The starting design was a nanobody modelled against a rhodanese-like domain-containing protein from Candidatus Trichorickettsia mobilis, sitting across a helix and its neighbouring strands.

Target: MTVRNLTSIEAYGLMQTTLGSMLIDVRTDKEWQENGVILNNKHNIILLLSWRILPDMVQNPSFVEEMSIKVNDYHTHLFFLCRSGVRSFEAANFITNHGYLNCYNIVDGFLGGEHGKGWKNNNLPWQVL

Starting nanobody: EVQLVESGGGLVQAGGSLRLSCVASGITVEDSVLAWYRQPPGNERDWVATIFLDLTFYADSVKGRFTVSRDNAKNTLYLQMNSLEPEDTATYYCWDPIGNIWGQGTLVTVSS

Predicted complex (target, then binder):
């Protein structure tokens, strides 16, 4: 099953309205510290959970266990984000295969890529850690 | 430049139906994220439904009773409300969350 791709602007719009949705930022700790993170709001929970772990960028072996602890409702709308949309697509498909029904990939990521300018460069809300 | 104008509110008996309209200008409803909110008397605005392309999202309290849709030719968003209950009494607003533009609202009163 193919995960639905959304631009950062589209995902932001949906997240602004959809009660109980979660954004899953799958970037590394270093990326969060250097480039910032997305602002919480009253409608959304932001979960920071790396899909690949420094220094070797191997898949996080705890990813599905951490997700199941933090997200116990398979109907929760989950918006996956990384730097440019590649890691988040991998993570979203992985989680979809574990029974989560409403996973979306933010295709232009935090800093942009081939599909758009990204969350930060579109001036969507973010903060420094 | 962006305007949203709601209409179609009124008094309706419990169990009845009503269809609200939101006419947009300055944006195209076909490819916009748009939402319906409602504000019961003396309360905060509550989310009702969201539409984007083929995606629709509903608050638990309205699932199965309300349907959001649009007419792209008329640049209009709709909210079909069925099986209305007195708790649905509120001013209903449409909202452009990206532009942060609200309509003026349309009052729905559901009588017992």
């Amino acid at each position: 099953m193919t995960v639905r791709n959304l631009t950062s602007i589209e995902a932001y719009g949906l997240m602004q309205t959809t009660l109980g949705s979660m954004l899953i930022d799958v970037r590394t700790d270093k990326e969060w510290q250097e480039n910032g993170v997305i602002l919480n709001n009253k409608h959304n929970i932001i979960l920071l959970l790396s899909w690949r772990i420094l220094p070797d960028m191997v898949q996080n072996p705890s990813f599905v266990e951490e997700m199941s602890i933090k997200v116990n409702d398979y109907h929760t709308h989950l918006f996956f984000l990384c730097r440019s949309g590649v890691r988040s697509f991998e993570a979203a498909n992985f989680i979809t295969n574990h029974g989560y029904l409403n996973c979306y990939n933010i295709v232009d990521g935090f800093l942009g890529g081939e599909h758009g300018k990204g969350w930060k460069n579109n001036n969507l809300p973010w903060q420094v850690l | 430049e962006v305007q949203l104008v709601e209409s179609g509110g009124g008094l309706v008996q419990a169990g009845g139906s009503l269809r609200l309209s939101c006419v947009a200008s300055g944006i195209t409803v076909e490819d916009s994220v748009l939402a319906w909110y409602r504000q019961p008397p003396g309360n905060e605005r509550d989310w009702v439904a969201t539409i984007f392309l083929d995606l629709t999202f509903y608050a638990d309290s309205v699932k199965g009773r309300f349907t959001v849709s649009r007419d792209n030719a008329k640049n209009t968003l709709y909210l079909q409300m069925n099986s209305l209950e007195p708790e649905d009494t509120a001013t209903y607003y449409c909202w452009d969350p990206i532009g942060n533009i609200w309509g003026q609202g349309t009052l729905v009163t559901v009588s017992s």

Numbering is sequential along each chain, not an antibody scheme. The nanobody's V33 and A35 (CDR1), W47 (framework), T50 and F52 (CDR2), and W95, P97 and I98 (CDR3) covered the target helix from I9 to T17. Further along CDR2, D54, L55 and F57 reached toward the target's R4, Y104 and H77. Every structure and outcome here was computed, not measured in an assay. Each mutant was made from, and compared with, the best design so far, called the baseline.

## L55E

The binder's L55, which rested against the target's R4 and Y104, became glutamate. Computed binding went down sharply, and the mutant could not be placed reliably. An acid near an arginine looks attractive, but leucine's nonpolar packing probably mattered more.

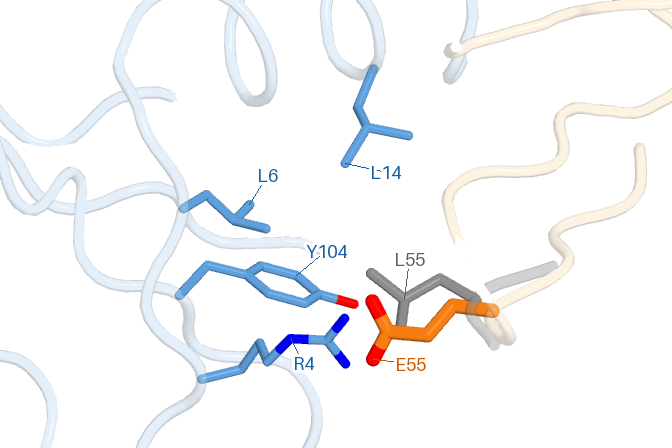
L55E laid onto the baseline pose, with the old side chain in gray, the new one in orange and the target's R4, L6, L14 and Y104 in blue. Dashes in these pictures mark polar contacts in a single prediction; the text counts only contacts that most of the models share.

## L55F and I98W

Two binder residues became aromatic: L55, beside the target's R4 and Y104, and I98, on its I9 and G13. The pair was predicted to be strongly deleterious. No dependable binding mode emerged; crowding is plausible, though neither mutation can be blamed alone.

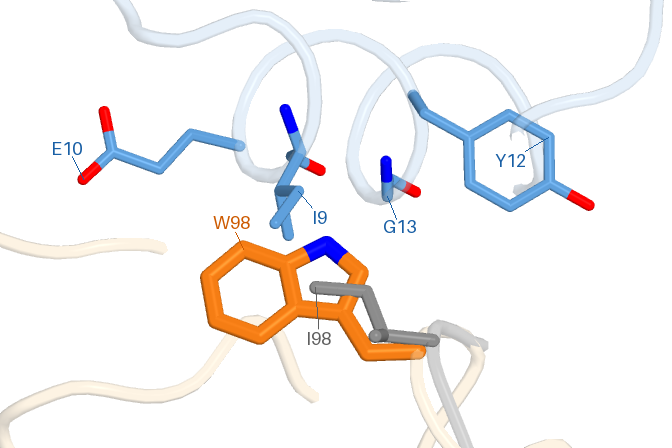
I98W laid onto the baseline pose, near the target's I9, E10, Y12 and G13.

## I98L

The binder's I98, touching the target's I9 and G13, was exchanged for its isomer leucine. Computed binding went down. Leucine only grazed the target's Y12, while the binder's F52 and L55 lost contact with target residues L6 and Y104, respectively. Branching close to the backbone may be what suits this spot.

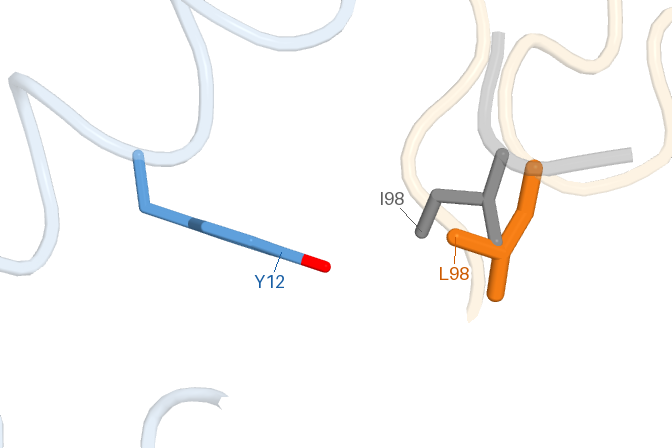
I98L beside the target's Y12, with the old binder laid onto the new pose.

## I98V

The same isoleucine, on the target's I9 and G13, was shortened to valine. Computed binding went up, and this mutant became the baseline. V98 kept the I9 contact, although the binder's W47 left the target's T18, and its L55 and F57 left the target's Y104. Valine preserves isoleucine's branching with less bulk, which may fit better, but the contacts alone do not explain the gain.

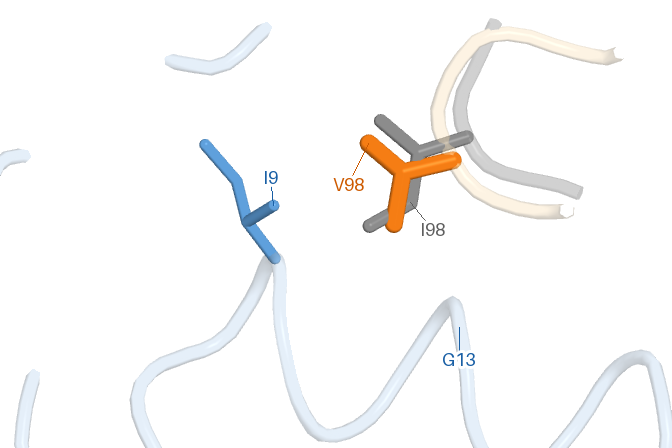
I98V with the target's I9 and G13.

## D54N

The binder's D54 formed a salt bridge with the target's R4. Changing it to asparagine was predicted to be highly deleterious. N54 still hydrogen-bonded to R4, and since the two side chains are similar in shape, the lost negative charge was the likely cause.

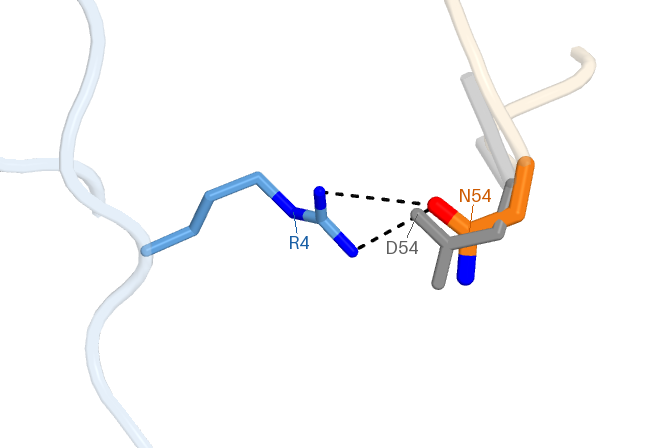
D54N with the target's R4.

## D54N and L55E

This mutant moved the binder's negative charge one position along, altering both D54, which paired with the target's R4, and L55, which leaned on it. Computed binding fell steeply. The complex had no trustworthy arrangement, and an acid at 55 apparently could not stand in for one at 54.

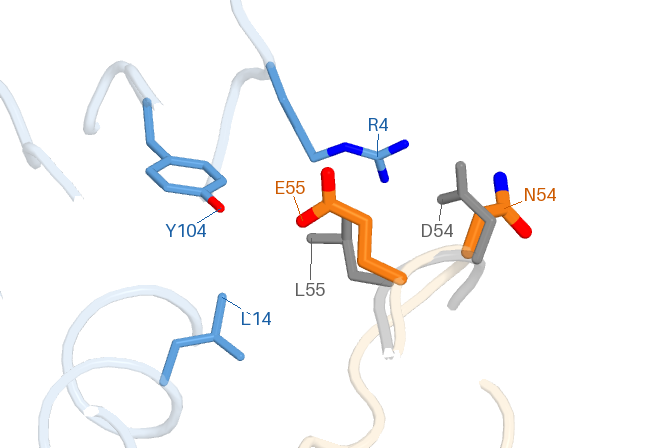
D54N and L55E laid onto the baseline pose, near the target's R4, L14 and Y104.

## L55W

Tryptophan replaced the binder's L55, which lay against the target's R4. The prediction was strongly deleterious, with the nanobody's placement left uncertain. Hydrophobicity alone seemed insufficient here, perhaps because the double ring was too large.

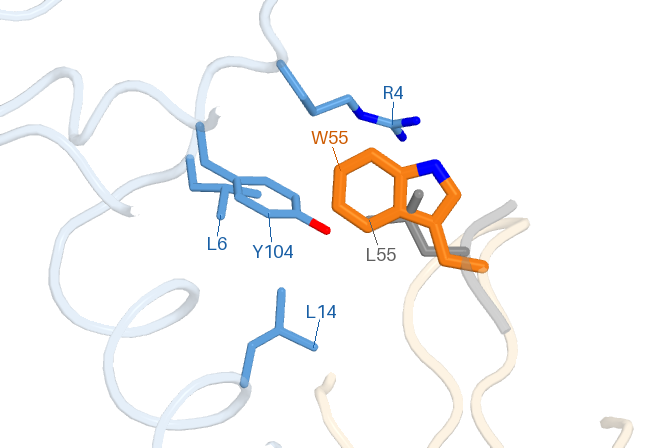
L55W with the target's R4, L6, L14 and Y104.

## F57L

The binder's F57, which in this baseline contacted H77 in a target loop, became leucine. The mutation was predicted to be beneficial and joined I98V in the baseline. L57 still met H77, and the binder's L55 gained contact with the target's L14. A smaller side chain may have let its neighbour settle against the helix.

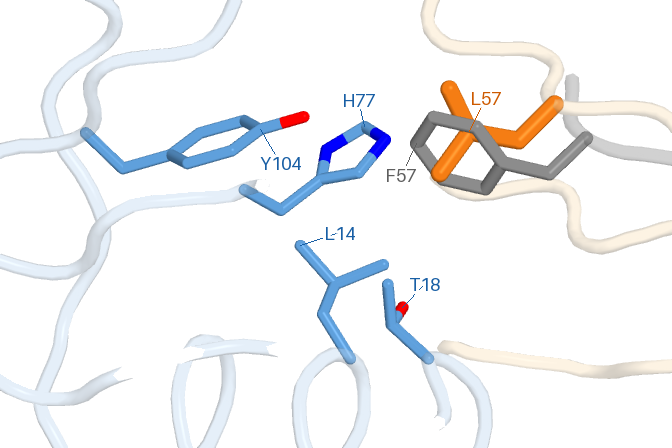
F57L with the target's L14, T18, H77 and Y104.

## F52S

Serine took the place of the binder's F52, whose ring spanned the target's L6, E10 and L14. Computed binding dropped a long way. S52 retained only L14; the binder's V33 traded that target residue for E10, which the binder's L53 also reached. A small polar group probably covered this largely nonpolar patch poorly.

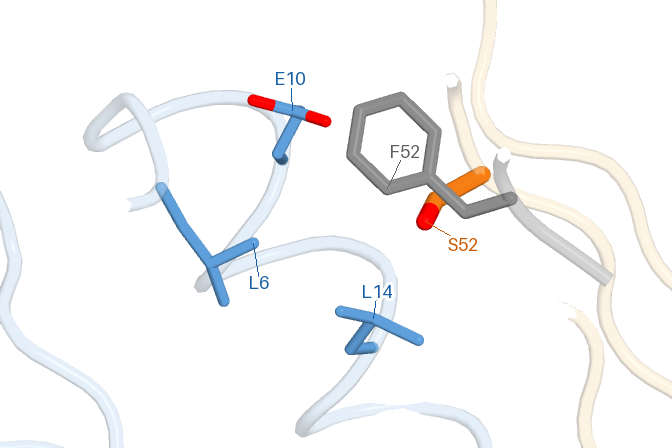
F52S with the target's L6, E10 and L14.

## F52L and L53R

The binder's F52, on the target's L6, E10 and L14, became leucine, while its neighbour L53, with no consistent target contact, became arginine. Computed binding rose, and both mutations were carried forward.

L52 lay against the target's E10, and the binder's V33 shifted from L14 to E10. R53 made a salt bridge with E10 and a hydrogen bond to the backbone of the target's N5, despite approaching the target's positively charged R4. These polar links may have outweighed the repulsion, but neither mutation was tested alone.

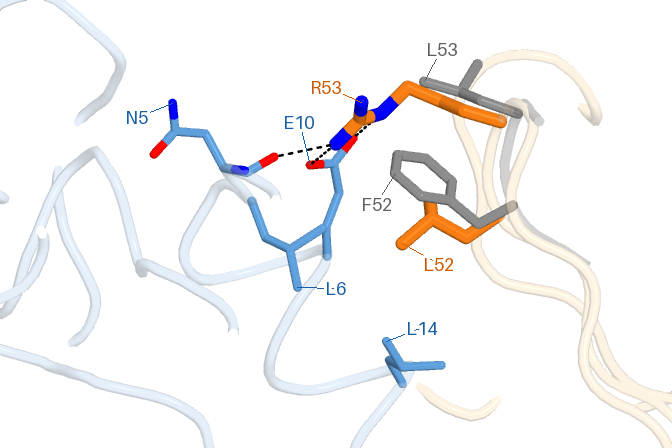
F52L and L53R with the target's N5, L6, E10 and L14.

## L55R

The binder's L55, now touching the target's R4 and L14, was mutated to arginine. This was predicted to be severely deleterious. No reliable complex was found, plausibly because the mutation put a positive charge beside R4 while giving up leucine's compact nonpolar fit.

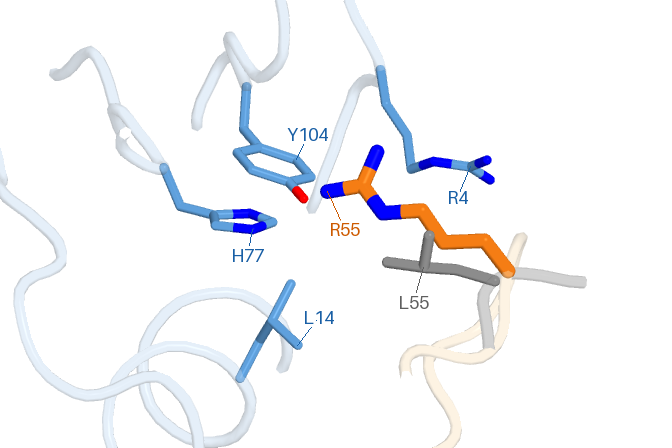
L55R laid onto the baseline pose, near the target's R4, L14, H77 and Y104.

## V33E

In CDR1, V33 sat against the target's E10 and G13. With glutamate there, computed binding went far down, and the nanobody's position became uncertain. The longer, charged side chain probably lacked room against the helix and may have been repelled by E10.

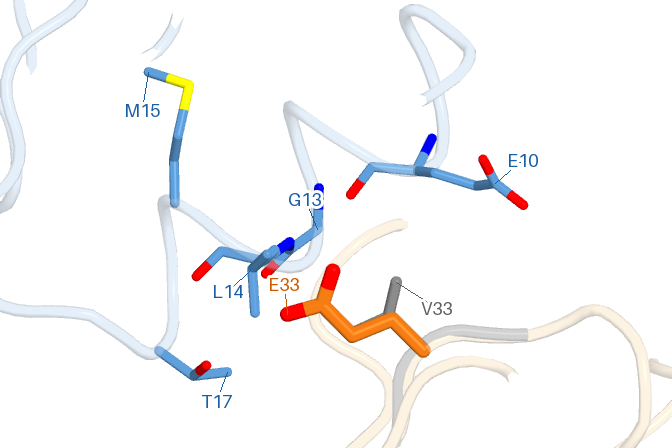
V33E laid onto the baseline pose, near the target's E10, G13, L14 and T17.

## T50A

The binder's T50, which both hydrogen-bonded to and nestled against the target's T17, was trimmed to alanine. A large fall in computed binding followed. A50 merely brushed the target's L14 and T17, suggesting that threonine's hydroxyl, its packing or both were important.

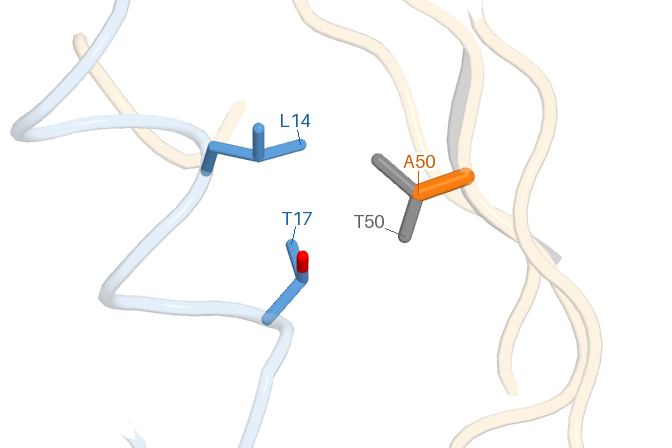
T50A with the target's L14 and T17.

## W95I

In CDR3, W95 covered the target's Q16 and T17. Swapping it for isoleucine was predicted to be roughly neutral, so the baseline kept tryptophan. I95 made no lasting target contact, and the binder's P97 lost the target's Q16. The large ring apparently contributed less than its contacts implied.

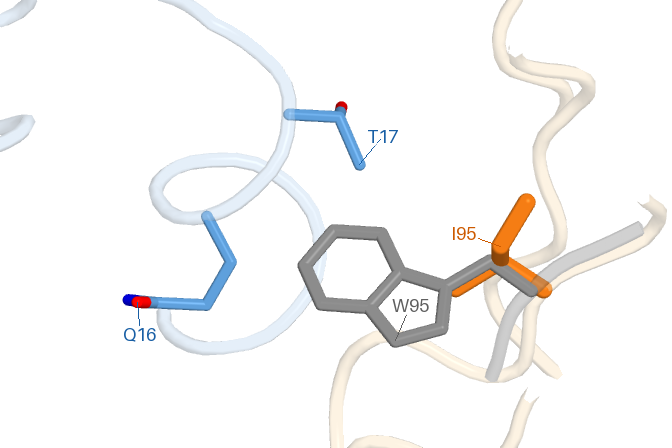
W95I with the target's Q16 and T17.

## P97G

The binder's P97, lying along the target's G13, Q16 and T17, became glycine. Computed binding declined substantially. G97 only skimmed the target's Y12, G13 and Q16. Proline likely supplied both a packing surface and stiffness for CDR3, and glycine offers little of either.

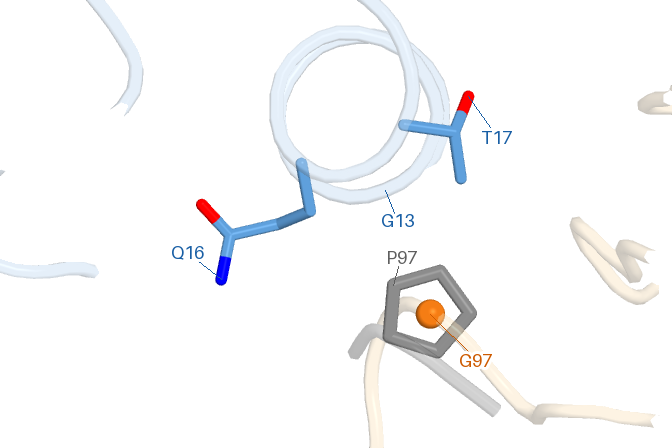
P97G with the target's G13, Q16 and T17.

## The final design and what the target wants

The best design carried F52L, L53R, F57L and I98V. Its computed binding was far above that of the starting nanobody, and its interface was predicted with confidence.

Final nanobody: EVQLVESGGGLVQAGGSLRLSCVASGITVEDSVLAWYRQPPGNERDWVATILRDLTLYADSVKGRFTVSRDNAKNTLYLQMNSLEPEDTATYYCWDPVGNIWGQGTLVTVSS

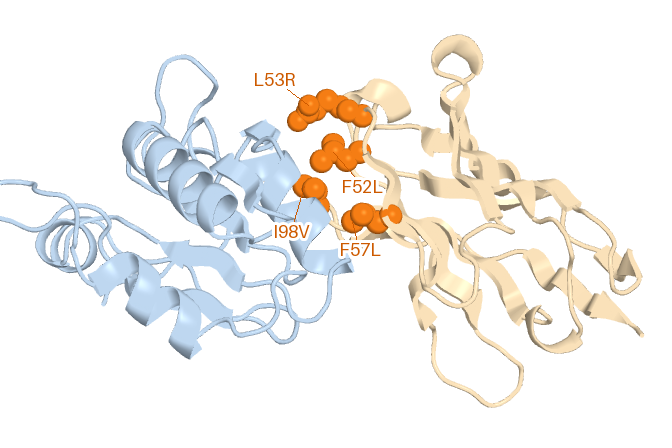
The whole final complex, with the target in pale blue, the binder in pale orange and the side chains of F52L, L53R, F57L and I98V as orange spheres.

Along the target helix, the predictions favor compact binder side chains: valine at 33 against E10 and G13, threonine at 50 hydrogen-bonding to T17, proline at 97 over G13, Q16 and T17, and valine at 98 on I9. The binder's tryptophan at 95 appears replaceable.

In CDR2, they favor aspartate at 54 to pair with the target's R4, leucine at 55 against its R4 and L14, and leucine at 57 beside its H77. Leucine at 52 and arginine at 53 are favored as a pair, both engaging the target's E10.

The predictions argue against charged or bulky aromatic residues at binder position 55, an acid at 33, removing the charge at 54, and cutting 50, 52 or 97 down to very small residues.